# Designing a minibinder for a nuclear transport factor 2 family protein

How does a small protein grip a surface where polar side chains, already well served by water, lie among small alanines and only a few larger hydrophobic groups? This largely helical site, on a nuclear transport factor 2 family protein from Burkholderiales, poses that problem.

The target sequence: MSPMSAQHPAQHQAESKAQVQPQNLALLQQQVRSAETAFAASMAQRDHAAFNQFLSEEAVFFSEDKVLRGKSQVAEGWRPYFLKSQAPFSWAADQIEVLASGTLAHSSGPVYNAKGKLIARFSSIWRLEAEGSWRIIFDKGNEVCDCSDK

The starting binder, 65 residues long: NRRLLRIYDPMSTDLLTLTMKLRRAIRERAEREGDPDGARKEREVDRAAARIRRAMDELVLRLMQ

Predicted starting complex, target first:
């Protein structure tokens, strides 16, 4: 009888190789926090080329009226935000989670306008790419309601 | 081990920040002087930064054991 476990060994090997140890996850969380911080710094420093360095080649950014697909579309769609001397917004992660596989991470946090008012929360998904760099593969902002007009 | 990660976090951020500054300097010089190798030099900086980050990670993980 041929080993019926051919499916099981491949599945078991993939599952066992997909897990990282807890101390490695904490280090990976710090790497993603650092990447998000440097990514936000590119906006503050008015450095569009540095912003683009954090984009995956297949990055997808959601916009109110369209989806920007690929590094080129994201780079061009965000270029207007870098034209003036004052950054139009700033952000920082207050939540970071890395998958047990260590290959993907989610970060989210507040977004403030140039006056320091909370205007949105961002959500980004980062991928650890083969060369060892974290790159953004998905990004979306969701506006927050001021709701205090009463 | 929380103390080690608290030290690692700013070092990791500093490496990325220095990489961005160096690449910007390379890019600005290439634009000013017409250096056709600017993009290649930026990629070399990224590869070197990746090696440095891997060495830092390895060290911190060993120290946490």
């Amino acid at each position: 009888m041929s080993p019926m476990s051919a499916q099981h060994p491949a599945q078991h090997q993939a599952e066992s190789k997909a897990q990282v140890q807890p101390q490695n996850l904490a280090l990976l969380q710090q790497q993603v926090r650092s990447a998000e911080t440097a990514f936000a710094a590119s906006m503050a420093q008015r450095d569009h080329a540095a912003f683009n360095q954090f984009l995956s080649e297949e990055a997808v950014f959601f916009s109110e009226d369209k989806v920007l697909r690929g590094k080129s579309q994201v780079a061009e769609g965000w270029r207007p935000y870098f034209l003036k001397s004052q950054a139009p917004f700033s952000w920082a992660a207050d939540q970071i989670e890395v998958l047990a596989s260590g290959t993907l991470a989610h970060s989210s946090g507040p977004v403030y306008n140039a006056k320091g008012k909370l205007i949105a929360r961002f959500s980004s998904i980062w991928r650890l790419e083969a060369e060892g760099s974290w790159r953004i593969i998905f990004d979306k902002g969701n506006e927050v309601c001021d709701c205090s007009d009463k | 081990n929380r103390r080690l990660l608290r030290i690692y976090d700013p070092m990791s951020t500093d490496l990325l920040t220095l990489t961005m500054k160096l690449r910007r300097a390379i890019r600005e010089r290439a634009e000013r002087e017409g250096d056709p190798d600017g993009a290649r030099k930026e990629r070399e900086v990224d590869r070197a930064a990746a090696r440095i980050r891997r060495a830092m990670d390895e060290l911190v993980l060993r120290l946490m054991q």

Every structure and effect described here comes from a computer prediction of the interface, not from measurement. Each mutant of the binder is made from, and compared with, the best design so far, called the parent sequence.

## 1. Position 12

What does arginine in place of Ser12 do for a binder that the model cannot yet place reliably on the target?

The predicted effect is positive, and the mutation is kept. Arg12, in the binder's first helix, lies against target Gln31 and Ser34. Its longer side chain probably reaches a surface that serine cannot.

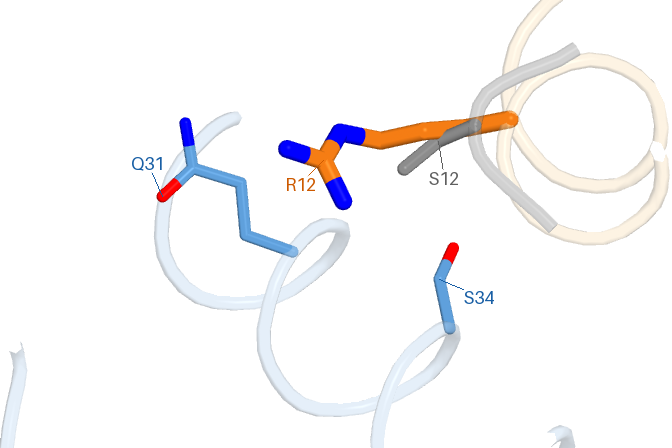
Arginine (orange) in place of Ser12 (gray), with target Gln31 and Ser34 (blue). Only one of the repeated predictions is pictured each time, with dashes for its possible hydrogen bonds; the description keeps to bonds found in a majority of the models.

## 2. Position 20

What happens with threonine in place of Met20, a first-helix residue resting on target Ala38, Ser42, Ala50 and Phe54?

The mutant ranks far lower, so methionine stays. The model no longer settles on a binding arrangement. Threonine is probably too short, and perhaps too polar, to cover this mostly hydrophobic patch.

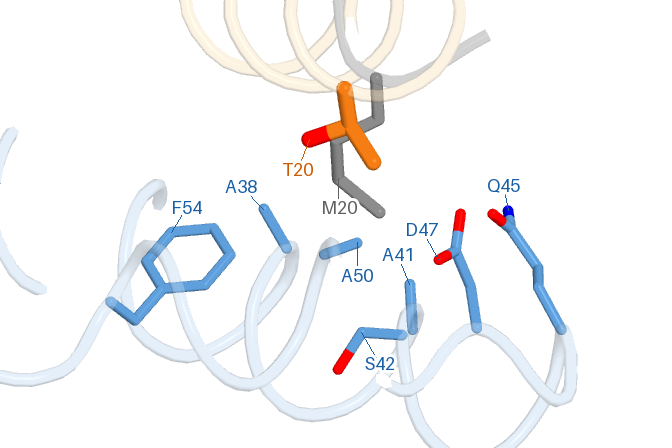
Threonine in place of Met20, with target residues including Ala38, Ser42, Ala50 and Phe54.

## 3. Position 9

Binder Asp9, in the first helix, touches target Gln30. How does asparagine in place of Asp9 fare?

The calculation favors it, and it joins the parent sequence. Asn9 still touches Gln30 and adds a hydrogen bond to target Ser34. An amide can donate as well as accept hydrogen bonds, which may suit these neutral neighbors better than a carboxylate does.

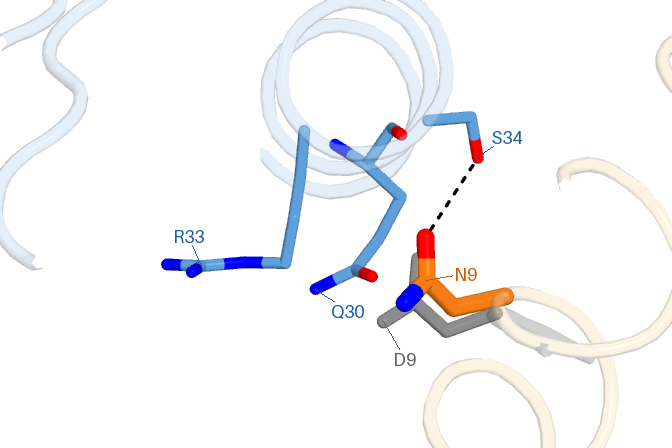
Asparagine in place of Asp9, beside target Gln30, Arg33 and Ser34.

## 4. Position 23

What comes of lysine in place of Arg23, a first-helix residue that leans on target Gln53 and hydrogen-bonds to it?

The modelled interaction gets stronger, and lysine is carried forward. Lys23 keeps the hydrogen bond without the packing, so the contacts offer no clear reason for the gain.

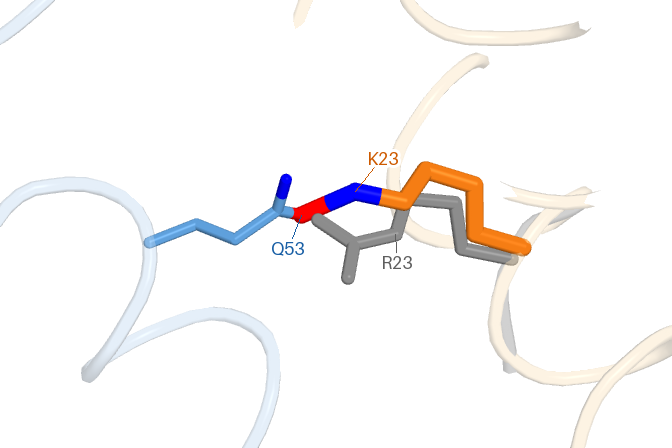
Lysine in place of Arg23, with target Gln53.

## 5. Position 27

Farther along the first helix, Arg27 forms a salt bridge with target Asp47 and touches target Ala49. What does proline in place of Arg27 do?

It is strongly disfavored by the calculation and is dropped. Pro27 makes no lasting contact. Binder Tyr8 and Asn9 gain contacts, but binder Thr17, Met20 and Leu61 let go of target Ala38, Ser42 and Gln23, respectively. The missing salt bridge is a likely cause, and proline may also distort the helix.

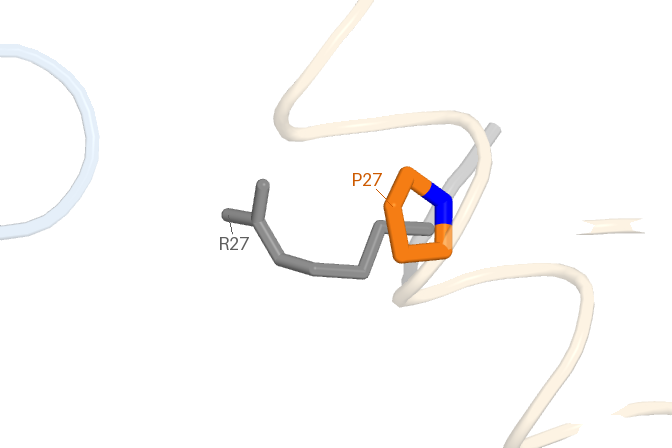
Proline in place of Arg27, with the parent laid onto the mutant's pose and no target residue close enough to draw.

## 6. Position 27

What about valine in place of Arg27, the partner of target Asp47 and Ala49?

This mutant is much less likely to bind, by the model, and is set aside. No dependable complex emerges. Valine lacks both the reach and the charge to pair with Asp47, which suggests that proline's effect on the backbone is not the whole explanation at this position.

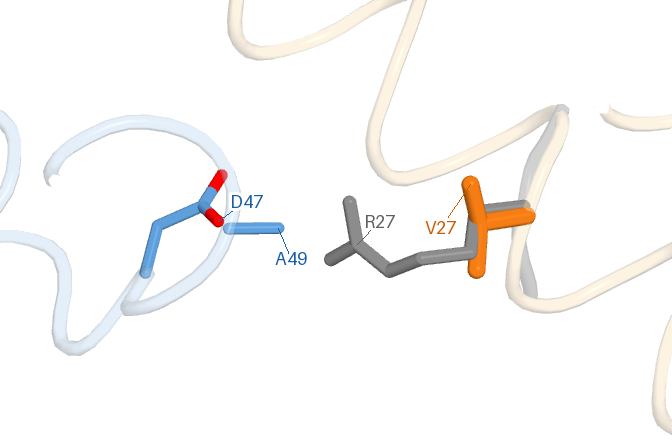
Valine in place of Arg27, laid onto the parent's pose beside target Asp47 and Ala49.

## 7. Position 27

How does glutamate in place of Arg27 fare at the same contact with target Asp47 and Ala49?

The predicted effect is strongly negative, and arginine remains. Glu27 only grazes Ala49. Despite some new packing elsewhere, binder Thr13, Thr17 and Met20 lose their respective contacts with target Ser34, Ala38 and Ser42. Glutamate may repel Asp47, and all three replacements point to the value of the salt bridge.

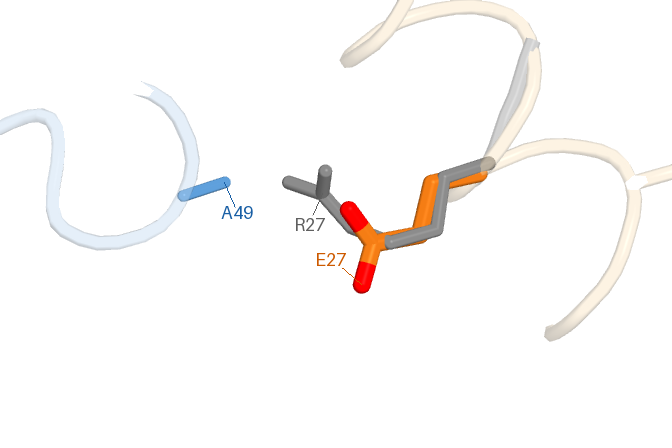
Glutamate in place of Arg27 near target Ala49, with the parent laid onto the mutant's pose.

## 8. Position 22

What is the effect of isoleucine in place of Leu22, a first-helix residue with no consistent target contact?

The mutant ranks far higher and becomes the parent sequence. Ile22 also stays off the target, yet binder Tyr8 now lies against target Gln30 and Gln31 and hydrogen-bonds to the latter. Altered packing within the binder may adjust how the helix sits, though no direct contact explains the result.

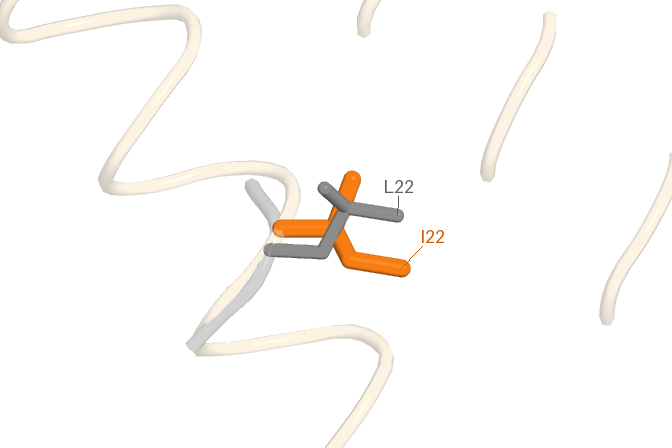
Isoleucine in place of Leu22, with no target residue near enough to show.

## 9. Position 9

Binder Asn9 now hydrogen-bonds to target Ser34 and to the side chain and backbone of target Gln30, while touching Gln30 and Arg33. What does aspartate in place of Asn9 do here?

The modelled interaction gets much weaker, so asparagine is retained. Asp9 still touches Gln30 and bonds to Ser34, but the hydrogen bonds to Gln30 disappear, and binder Tyr8 loses target Gln31. A likely reason is that aspartate cannot donate a hydrogen bond to a carbonyl oxygen.

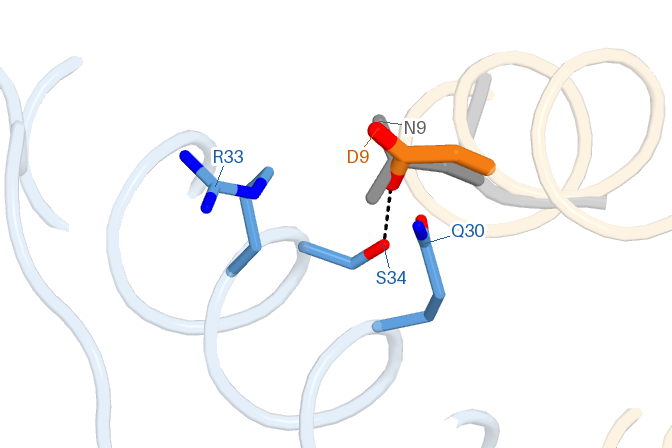
Aspartate in place of Asn9, with target Gln30, Arg33 and Ser34.

## 10. Positions 20, 57 and 61

Binder Met20 covers target Ser42, Ala50 and Phe54. In the binder's second helix, Asp57 touches target Leu27 and hydrogen-bonds to Gln31, while Leu61 meets target Asn24 and Leu27. What follows from isoleucine in place of Met20, together with glutamate in place of both Asp57 and Leu61?

The calculation strongly disfavors the combination, and none of it is kept. The binder has no reliable placement. A shorter side chain at 20 or a charge beside hydrophobic Leu27 could be responsible, but this mutant cannot separate the three mutations.

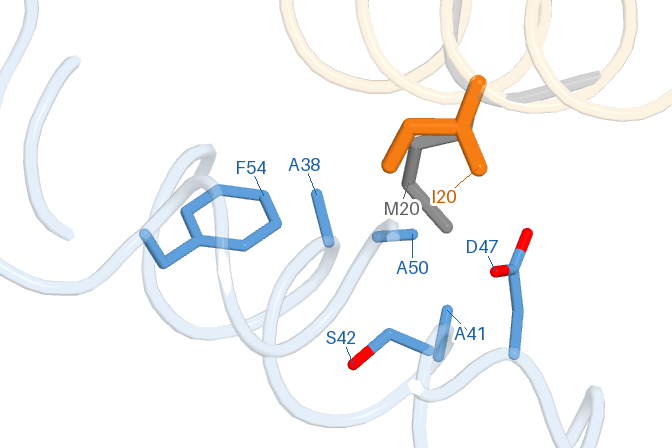
Isoleucine in place of Met20, laid onto the parent's pose, with target residues including Ser42, Ala50 and Phe54.

## 11. Position 60

Does anything change with alanine in place of Val60, which meets target Leu27 from the second helix?

The ranking is about level, and valine stays. Ala60 still reaches Leu27. Binder Met64 adds contacts with target Gln23 and Leu27, and binder Arg53 trades a hydrogen bond to target Ser133 for contact with Gly132. These adjustments may offset the smaller side chain.

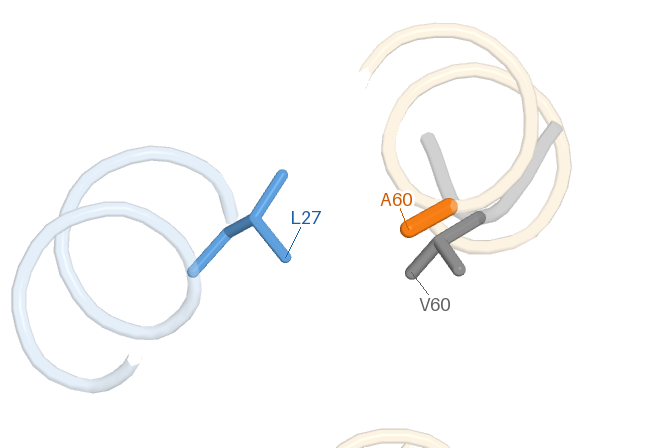
Alanine in place of Val60, next to target Leu27.

## 12. Positions 17, 21 and 42

Binder Thr17 touches target Ala38, whereas Lys21 in the same helix and Glu42 in the second make no regular target contact. How does the binder fare with leucine in place of Thr17, alanine in place of Lys21 and leucine in place of Glu42?

It is more likely to bind, by the model, and all three mutations are carried forward. Leu17 rests on Ala38, the other two remain off the target, and binder Asn9 stops touching target Arg33. Better hydrophobic contact or steadier helices might contribute, but no single mutation can take the credit.

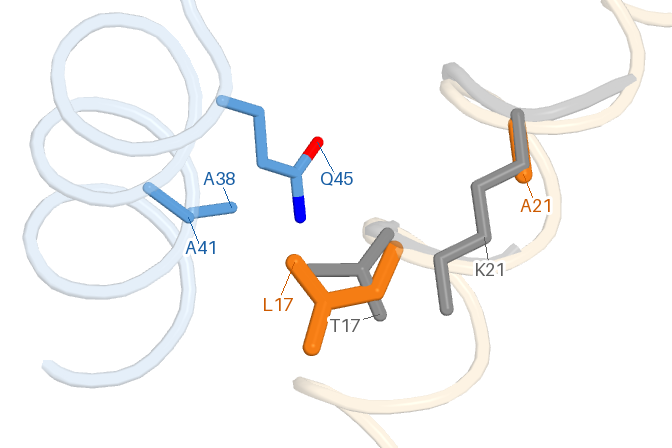
Leucine in place of Thr17 and alanine in place of Lys21, with target Ala38, Ala41 and Gln45.

## 13. Position 12

What does the model make of methionine in place of Arg12, which lies along target Gln31 and Ser34?

The predicted effect is roughly neutral, and the parent sequence stands. Met12 touches only Ser34, and binder Asn9, Thr13 and Val60 each lose a contact. Since an uncharged residue does about as well, length may matter more here than charge.

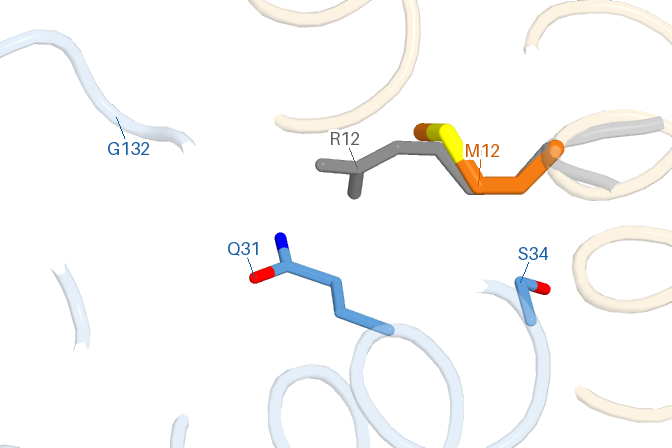
Methionine in place of Arg12, with target Gln31, Ser34 and Gly132.

## 14. Position 47

What happens with alanine in place of Arg47, a second-helix residue without a stable partner on the target?

The calculation has no real preference, and the mutation is not adopted. Ala47 finds no partner either, so this side chain probably contributes little to the interface.

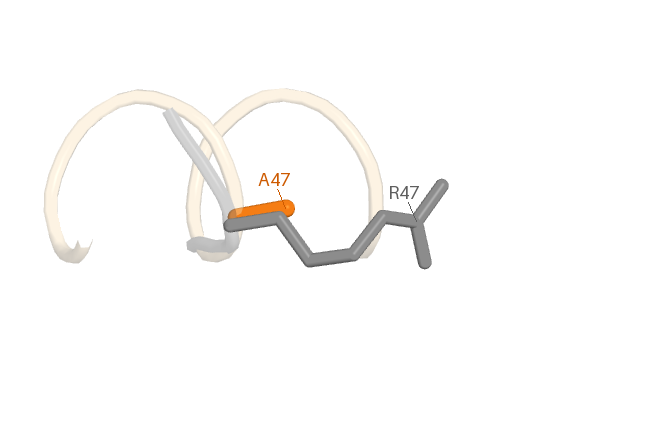
Alanine in place of Arg47, with no target residue within drawing distance.

## 15. Position 53

From the second helix, Arg53 hydrogen-bonds to the backbone of target Glu131 and Gly132. How does lysine in place of Arg53 compare?

The modelled interaction is essentially unchanged, and arginine is kept. Lys53 merely brushes target Ser133, while binder Asp57 gains contact with target Leu27. The backbone bonds seem dispensable, or else the new packing compensates.

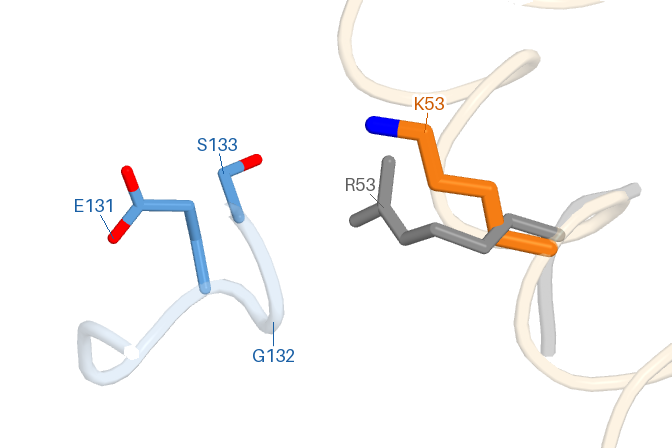
Lysine in place of Arg53, near target Glu131, Gly132 and Ser133.

## 16. Position 5

What comes of serine in place of Leu5, which sits against target Ala26, Leu27 and Gln30 near the start of the first helix?

The mutant ranks lower and is discarded. Ser5 has no persistent contact, and binder Arg12 loses its contact with target Ser34. Small, polar serine probably cannot replace the nonpolar surface that leucine supplies.

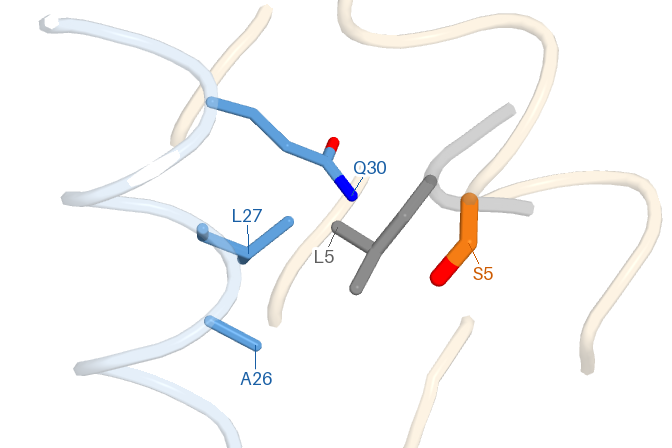
Serine in place of Leu5, with target Ala26, Leu27 and Gln30.

## 17. Position 20

Binder Met20 currently spans target Ala38, Ser42, Ala50 and Phe54. What does isoleucine in place of Met20 do on its own?

The predicted effect is negative, so methionine remains. Ile20 reaches Ala50 and Phe54 but misses Ala38 and Ser42. Isoleucine, like threonine, branches close to the backbone, which suggests that this patch needs length and flexibility as well as hydrophobicity.

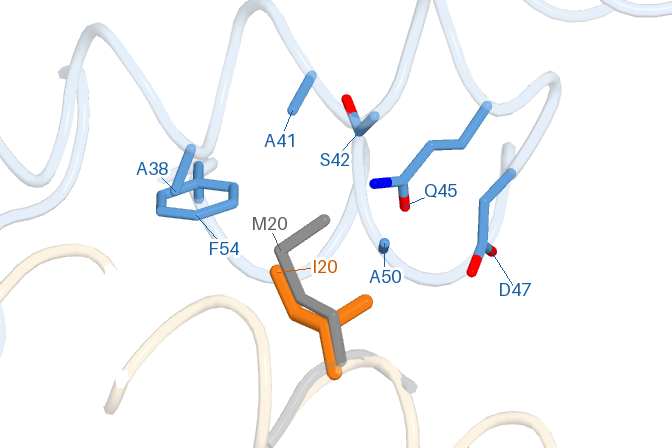
Isoleucine in place of Met20, among target residues including Ala38, Ser42, Ala50 and Phe54.

## 18. Position 64

How does serine in place of Met64 affect the end of the second helix, where methionine touches target Gln23?

By the model, the mutant is far less likely to bind, and it is not kept. Ser64 has no steady hold on the target. Methionine may secure this edge of the interface, though the lost contact alone hardly explains so large an effect.

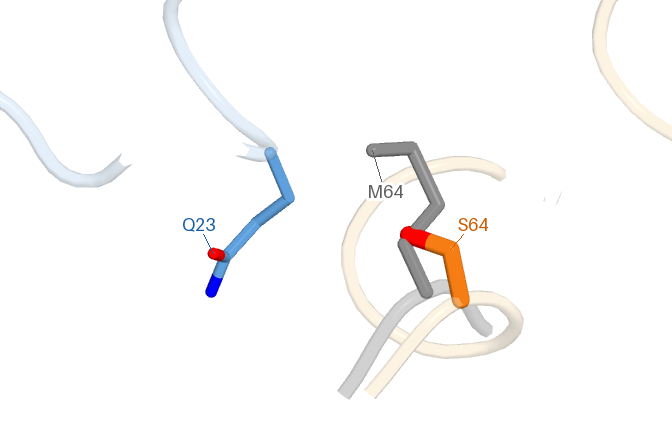
Serine in place of Met64, with target Gln23.

## 19. Position 24

In the first helix, Arg24 hydrogen-bonds to the backbone of target Gln45 and lies against target Asp47. What results from serine in place of Arg24?

The modelled interaction gets far weaker, and arginine stays. The binder's position becomes uncertain. Serine is probably too short to reach Gln45, and it removes a positive charge near Asp47.

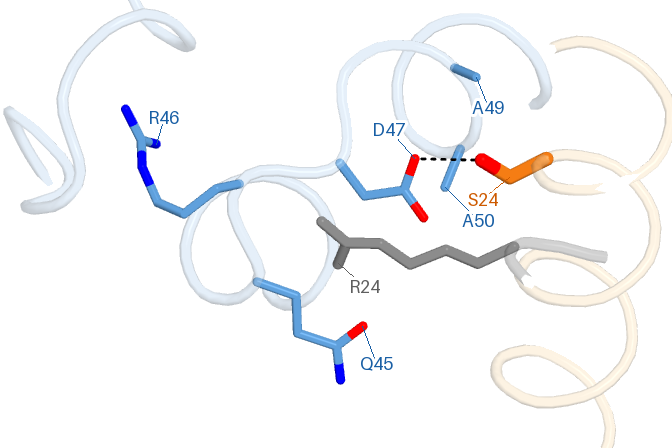
Serine in place of Arg24, with target residues including Gln45, Arg46 and Asp47.

## What does this target want from a binder?

The best design overall is mutant 12, which ranks far higher than the start and has a confidently predicted interface. Its new residues are Asn9, Arg12, Leu17, Ala21, Ile22, Lys23 and Leu42.

Its sequence: NRRLLRIYNPMRTDLLLLTMAIKRAIRERAEREGDPDGARKLREVDRAAARIRRAMDELVLRLMQ

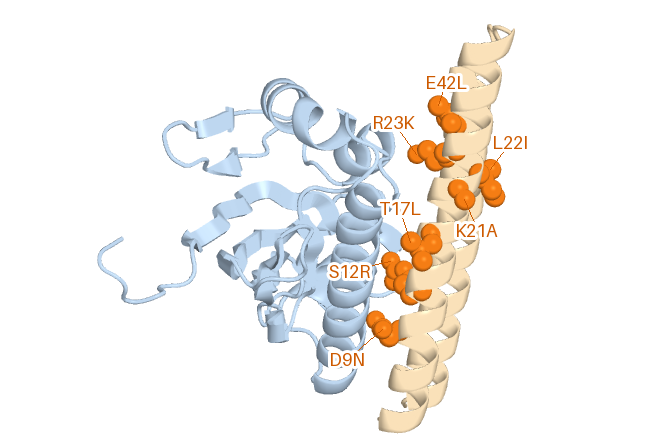
The whole final complex, with the target pale blue, the binder pale orange and side chains that differ from the start as orange spheres.

The predictions favor a first helix that carries most of the interface and matches three kinds of chemistry along its length. Near its start, binder Leu5 supplies nonpolar bulk beside target Leu27, while binder Tyr8, Asn9 and Thr13 hydrogen-bond to the polar stretch of target Gln30, Gln31 and Ser34. A neutral amide is favored at position 9, and a long side chain, charged or not, at 12. In the middle, binder Leu16 and Leu17 cover target Ala38, and a flexible methionine at 20 extends to target Ala50 and Phe54. Farther on, the predictions favor long, positive side chains, binder Arg24 and Arg27, around target Asp47.

The second helix adds hydrophobic contact from Val60, Leu61 and Met64 around target Gln23, Asn24 and Leu27. The model tolerates alanine at binder positions 47 and 60 and lysine at 53. It also prefers isoleucine at 22 and lysine at 23, although neither has a steady contact in the final complex.

The choices to avoid, according to the predictions, are aspartate at binder position 9, threonine or isoleucine at 20, serine at 5, 24 or 64, and replacements at 27 that give up the salt bridge.